# Design review: a minibinder for a DUF1203 domain-containing protein

The target is a DUF1203 domain-containing protein from Eurotiomycetidae, possibly a single domain of it: MSLLLTLNRSPLKFIPLPAALDVSKPGTIVETAKDQSSYPCRRCLKDSSPGDEIYLISYNPFLGESPYTGPDPIFVHQRDCMFKLEDEKDVVPDQQRRRKLSVRAYNAEHMMINNGVVDGVDLEAKAGEMFADLDVKYIHVHYAGAGCFAVKIERK

The starting design is a 63-residue minibinder: MTLTIDMGSPDPEASYHRTKRRFERLARELGRSGEATPEELARRRRLLDAAELYLRGERRRRQ

A model of the two together, with the target as the first chain:
């Protein structure tokens, strides 16, 4: 028996990466995914299959500057891919639900004013708690292991 | 069984309170019977609490 609780018209907006990323910049690496779990794509928010061709690029998810801002390494599929909310069973993409996540909240000056580590199944609750503070303007989610940027969340 | 809070309704606080009452009744029944684990119930309660906090912040933003 299970009791599910859901938020219809969730107040969270997951912000995907732009479809056009600069993969030609210096330092870009081309890899072939060796397993399913080590190459999560940030553009479509799905894991990779072994054999997938992957770019590893330096990407700055911040639109301003503070001591907390800077670029992070991200994986993206070489093939055209895009995030489709209708492919997901939950507001939180399954790629993130399966992982432990570092959740970081930033204000308008791009200073980190709240953070925590949660199992991905609790991401929606954690982000909702953080957004109850009106000084929080956006949230960055990082995978807790290697610490790399995964996705941005805003209020709807 | 799925309980839903409609965060986009004209009165999301009413939806929250109705859902909270239903959740608390069902959680007691399932906990007493052993049909739901304490961790499963705690996870659902965290989402319920987050919704309340979000709605309080939303009300202040509109004032």
């Amino acid at each position: 028996m299970s009791l599910l609780l859901t938020l219809n018209r969730s107040p969270l907006k997951f912000i995907p990466l732009p479809a056009a990323l600069d993969v030609s910049k210096p330092g870009t690496i081309v890899e072939t995914a060796k397993d399913q779990s080590s190459y999560p794509c940030r553009r479509c928010l799905k894991d990779s299959s072994p054999g997938d061709e992957i770019y590893l690029i330096s990407y700055n998810p911040f639109l301003g500057e503070s001591p907390y801002t800077g670029p992070d390494p991200i994986f993206v599929h070489q093939r055209d891919c895009m995030f489709k909310l209708e492919d997901e069973k939950d507001v939180v993409p399954d790629q993130q639900r399966r992982r432990k996540l570092s959740v970081r909240a930033y204000n308008a000056e791009h200073m980190m004013i709240n953070n925590g580590v949660v199992d991905g199944v609790d991401l929606e609750a954690k982000a909702g708690e953080m957004f109850a503070d009106l000084d929080v303007k956006y949230i960055h989610v990082h995978y807790a292991g290697a610490g790399c940027f995964a996705v941005k969340i805003e209020r709807k | 069984m799925t309980l839903t809070i409609d965060m986009g309704s004209p009165d999301p606080e009413a939806s929250y309170h109705r859902t909270k009452r239903r959740f608390e009744r069902l959680a007691r029944e399932l906990g007493r019977s052993g049909e739901a684990t304490p961790e499963e119930l705690a996870r659902r309660r965290r989402l319920l609490d987050a919704a309340e906090l979000y709605l309080r912040g939303e009300r202040r933003r509109r004032q």

The site combines the target's N-terminal strand, Leu3 to Asn8, the following loop with Arg9 and Pro11, and a largely helical stretch from Val121 to Leu134. The binder's first strand pairs with the target strand through backbone hydrogen bonds. Its first helix covers target Leu3, and its second lies across both the strand and the helical stretch.

All structures and outcomes here are computed, and none comes from an experiment. Each round changes the reference, meaning the best binder so far.

## The second helix and the surface beneath it

Round 1 makes Arg44Ser in the second helix, where the arginine lies against target Leu4 and Leu5 and hydrogen-bonds to the backbone of Leu3. The changed binder is predicted to bind more avidly than the starting design and becomes the reference. Serine hydrogen-bonds to the target backbone at Leu3 and Leu5, and binder Leu47 gains contact with target Thr6. A short side chain may let the helix settle closer to the strand.

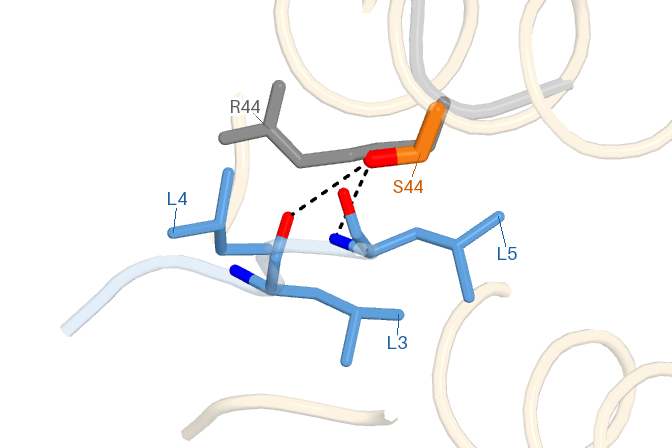
Arg44Ser beside target Leu3, Leu4 and Leu5, with the old side chain gray, the new one orange and target residues blue. Throughout, dashed lines are the polar contacts of just the one model drawn; a bond that most other predictions lack is treated as absent in the text.

Round 2 tries Tyr54Phe, farther along the helix, where the ring rests on target Pro11 and Phe131. Predicted affinity is about unchanged, and the reference stays. Phenylalanine keeps both contacts, suggesting that the hydroxyl adds little on this nonpolar patch.

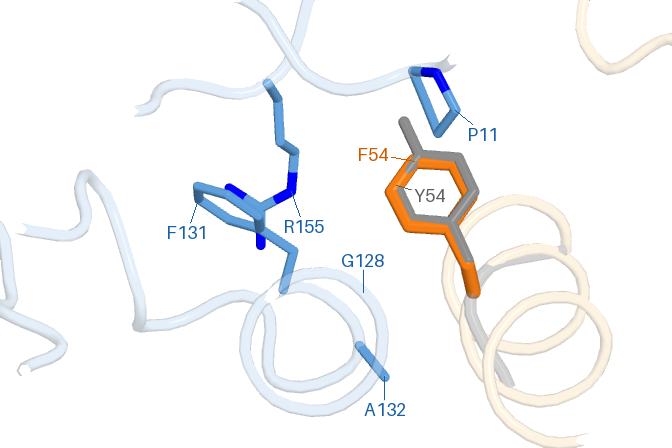
Tyr54Phe with target Pro11, Gly128, Phe131, Ala132 and Arg155.

Round 3 makes Ala50Gly, removing a methyl group that touches target Ala125. Modelled binding is enhanced, and the change is kept. Glycine only grazes the target, but binder Leu53 now meets target Glu129, binder Tyr54 meets target Gly128, and binder Arg60 hydrogen-bonds to the backbone of target Ala132. Losing the methyl probably lets the helices draw together.

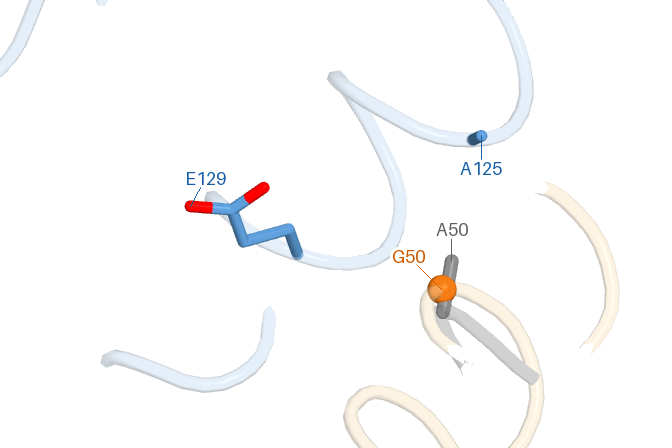
Ala50Gly opposite target Ala125 and Glu129.

## The paired strand and its loop

Round 4 tries Met7Ala in the loop after the binder's strand. The methionine contacts target Leu7 and Pro11, and its backbone pairs with target Asn8. This binder is expected to bind far less avidly than the reference and is dropped. It has no reliable placement on the target, so its contacts cannot be read, but alanine is plausibly too small to cover this hydrophobic spot.

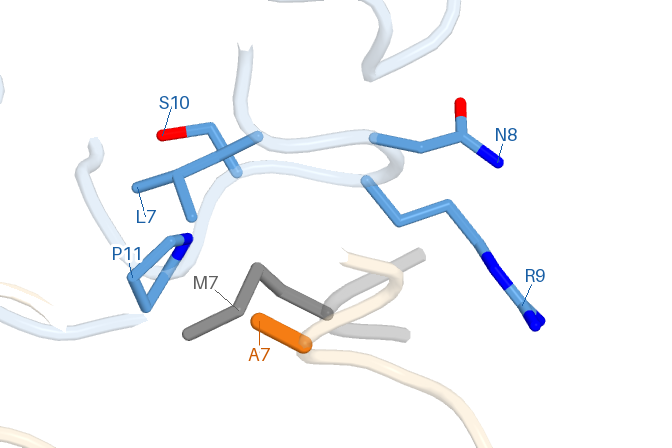
Met7Ala beside target residues Leu7 to Pro11.

Round 5 combines Met1Gln and Ser44Leu. The methionine touches target Leu3 at the start of the strand, while the serine touches target Leu5 and bonds to its backbone. Computed affinity is reduced, and neither change is kept. Glutamine preserves the backbone pairing but loses target Leu3, and leucine contacts target Leu3 and Leu5 without the hydrogen bond. Either loss, or leucine's bulk, could be responsible.

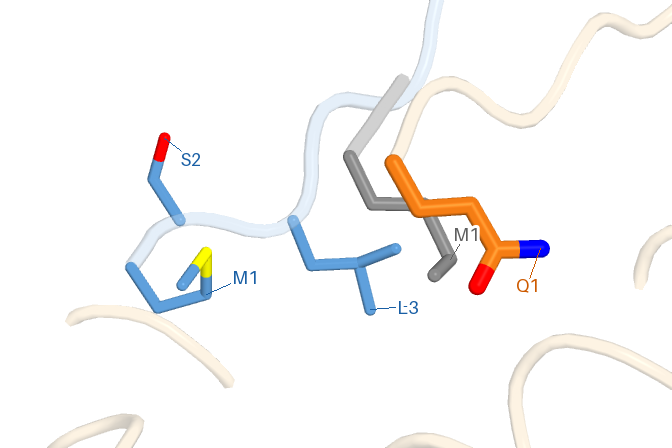
Met1Gln with target Met1, Ser2 and Leu3.

Round 6 pairs Met7Ile, at the contact with target Leu7 and Pro11, with Phe23Tyr, at a first-helix contact with target Leu3. The prediction is severe impairment, so the reference stands. No dependable bound arrangement emerges. Isoleucine's branching near the backbone may fit the loop poorly, but its effect cannot be separated from that of the tyrosine.

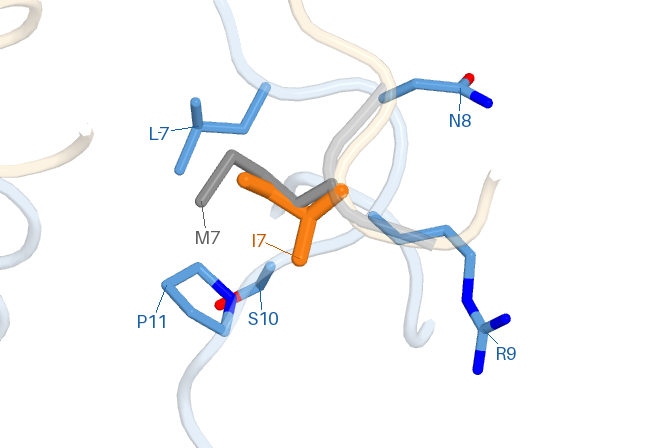
Met7Ile beside target residues Leu7 to Pro11.

## Around target Pro11, Leu134 and Arg155

Round 7 makes Glu58Ser in the second helix, where the glutamate only brushes target Arg155. The binder is predicted to bind less avidly than the reference and is set aside. Serine makes no consistent target contact. The glutamate may supply a charge attraction that needs little direct touch.

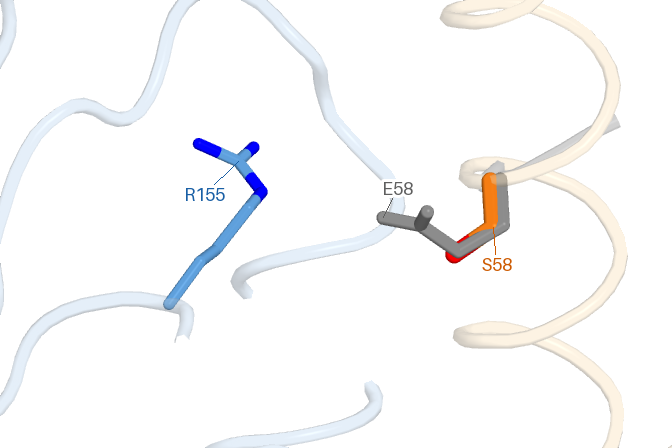
Glu58Ser near target Arg155.

Round 8 tries Arg61Glu near the binder's C-terminus. The arginine lies on target Leu134, close to the positive charge of target Arg155. Predicted affinity is sharply reduced, and arginine stays. Glutamate still touches target Leu134 and removes the pairing of like charges, so the contacts do not explain the loss.

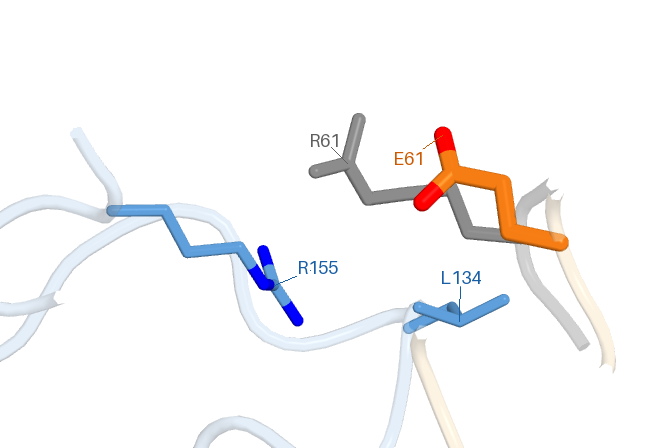
Arg61Glu with target Leu134 and Arg155.

Round 9 combines Met7Phe and Tyr54Phe. Both old residues touch target Pro11, with the methionine also on target Leu7 and the tyrosine on target Gly128 and Phe131. Modelled binding is enhanced, and both changes enter the reference. The phenylalanines retain these contacts, while binder Asp6 gains packing and a hydrogen bond with target Asn8. Two nonpolar rings may enclose the proline more snugly. Tyr54Phe was neutral on an earlier reference, but Met7Phe is not tested alone, so the gain belongs to the pair.

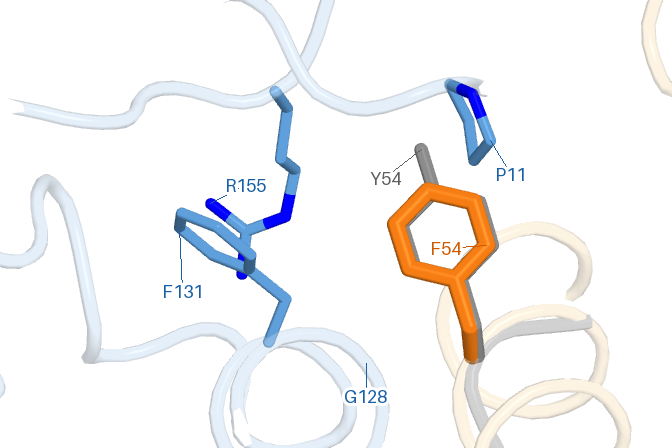
Tyr54Phe with target Pro11, Gly128, Phe131 and Arg155.

## The two ends of the interface

Round 10 makes Leu26Met in the first helix, where the leucine touches target Leu3. This binder is expected to bind about as avidly as the reference, which is retained. Methionine holds the same contact, and binder Arg46 gains packing against target Asp122. Either hydrophobic side chain seems adequate.

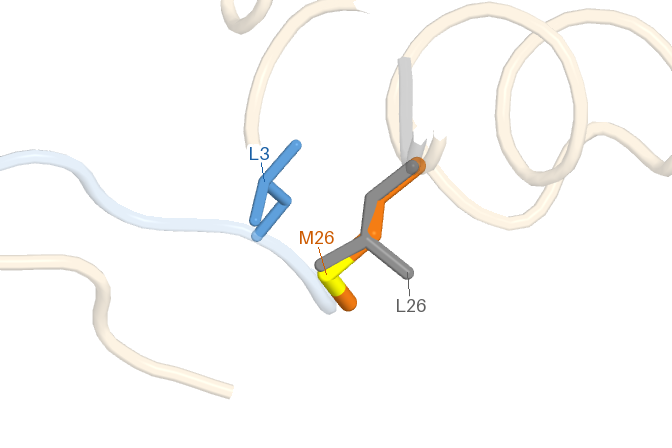
Leu26Met beside target Leu3.

Round 11 joins Glu40Asp and Arg61Lys, both in the second helix. The glutamate skims target Ser2, and the arginine rests against target Leu134 and Arg155. Computed affinity is greatly reduced, and both changes are discarded. Aspartate lightly touches the target's first three residues, while lysine keeps target Leu134 but loses the packing with Arg155 and remains near its charge. Together with round 8, this suggests that position 61 needs arginine itself, although Glu40Asp may contribute.

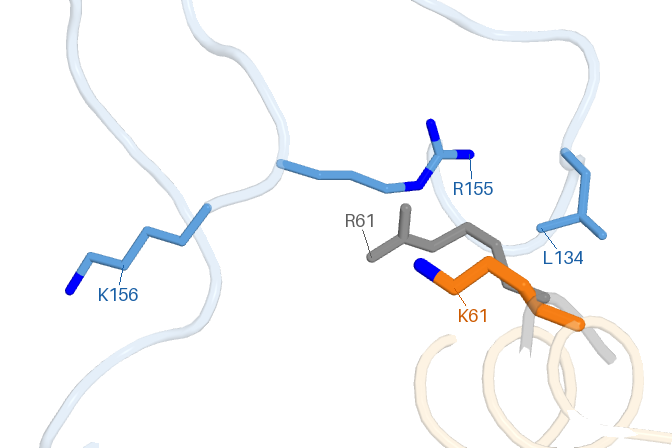
Arg61Lys with target Leu134, Arg155 and Lys156.

## Along the target's N-terminal strand

Round 12 combines Phe7Met and Ser44Val. The phenylalanine covers target Leu7 and Pro11, and the serine bonds to the backbone of target Leu5. Essentially no net effect on binding is predicted, and the reference stays. Methionine keeps the loop contacts, though binder Asp6 loses its hold on target Asn8. Valine trades the hydrogen bond for contact with target Leu3 and Leu5. The changes may each be neutral or may offset one another.

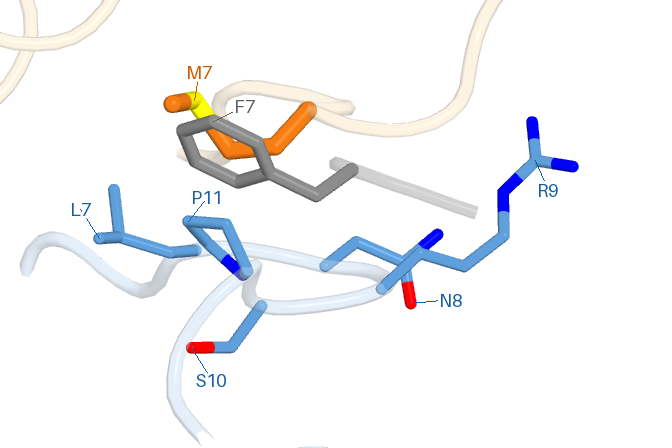
Phe7Met beside target residues Leu7 to Pro11.

Round 13 tries Phe7Lys, replacing the same ring on target Leu7 and Pro11. The binder is predicted to bind far less avidly than the reference and is dropped. Its position on the target is uncertain. Lysine is roughly as long as methionine, so length appears insufficient when it brings a charge to this nonpolar spot.

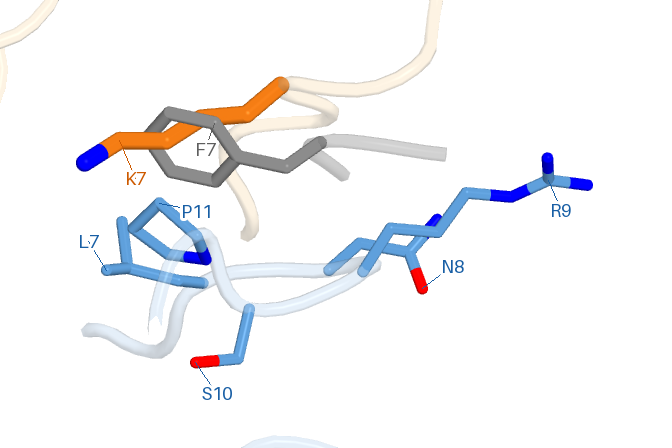
Phe7Lys beside target residues Leu7 to Pro11.

Round 14 makes Leu47Met in the second helix. The leucine bridges target Leu5, Thr6 and Leu7 on the strand and target Glu124 and Ala125 on the helix. Modelled affinity is about unchanged, and leucine stays. Methionine keeps all of these except target Thr6, so it seems to fill the same space with no advantage.

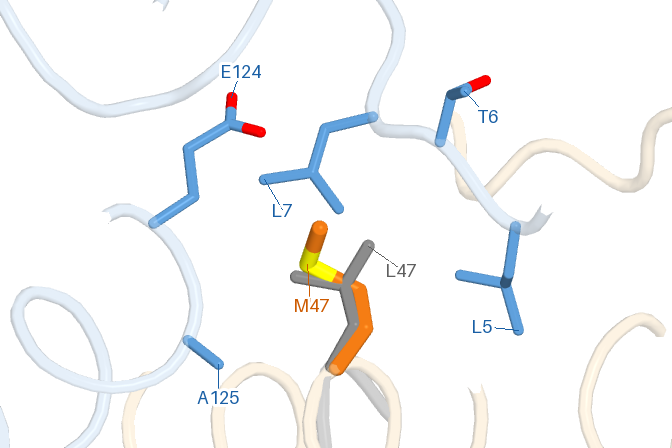
Leu47Met among target Leu5, Thr6, Leu7, Glu124 and Ala125.

Round 15 pairs Asp6Asn in the strand with Leu41Met in the second helix. The aspartate hydrogen-bonds to target Asn8 and forms a salt bridge with target Arg9, while the leucine scarcely reaches target Leu3. Predicted binding is impaired, and neither change is kept. Asparagine retains target Asn8 but loses the salt bridge, and methionine settles against target Leu3. The lost charge pair is a likely cause, though it is not isolated.

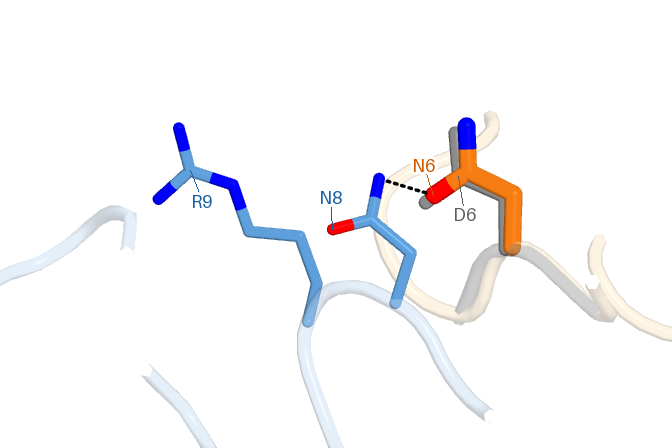
Asp6Asn with target Asn8 and Arg9.

Round 16 makes Phe23Arg and Glu29Arg in the first helix. The phenylalanine lies on target Leu3, and the glutamate has no lasting target contact. This binder is expected to bind more avidly than the reference and replaces it. Binder Arg23 only grazes target Leu3, and binder Arg29 has no stable partner. Elsewhere, binder Thr2 gains target Leu4, binder Glu40 hydrogen-bonds to target Ser2, and binder Ser44 gains target Leu3 as binder Met1 loses it. A small repositioning or the more positive charge may help, but the arginines' own contacts do not explain the gain.

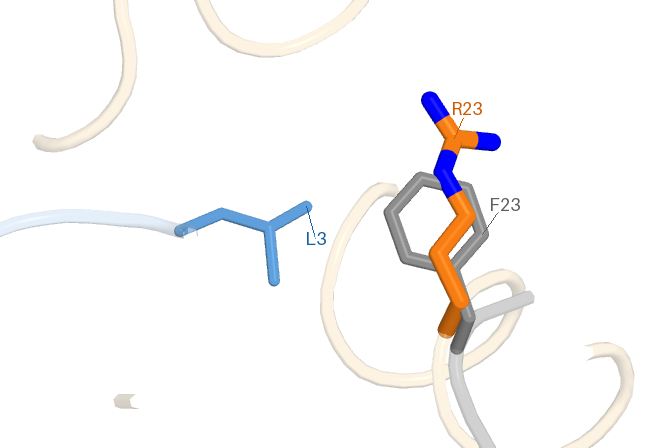
Phe23Arg beside target Leu3.

## The whole interface

The best design comes from round 16 and carries Met7Phe, Phe23Arg, Glu29Arg, Arg44Ser, Ala50Gly and Tyr54Phe. It is predicted to bind far better than the starting design, with a confidently modelled interface.

Its sequence is: MTLTIDFGSPDPEASYHRTKRRRERLARRLGRSGEATPEELARSRRLLDGAELFLRGERRRRQ

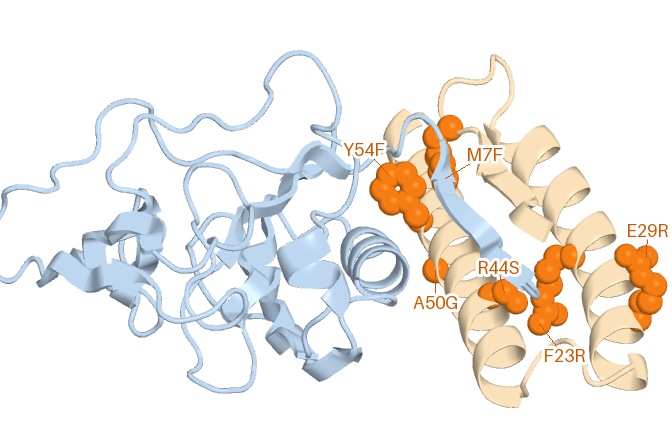
The final complex, with the target pale blue, the binder pale orange and side chains that differ from the start as orange spheres.

The predictions favor a binder whose first seven residues pair with the target's N-terminal strand, ending in phenylalanine or methionine at position 7 against target Leu7 and Pro11. Along the second helix, they favor a small residue such as serine at 44, leucine or methionine at 47, glycine at 50 opposite the target helix, and an aromatic ring at 54 on target Pro11 and Phe131. Leucine or methionine at 26 suits target Leu3. The binder charges to preserve are Asp6 beside target Arg9, Glu58 near target Arg155 and Arg61 on target Leu134. Arginines at 23 and 29 are supported only as a pair.

The predictions most clearly disfavor alanine or lysine at 7 and glutamate at 61, followed by serine at 58. Isoleucine at 7, leucine at 44, asparagine at 6 and lysine at 61 also warrant caution, although each loses ground only in company with another change.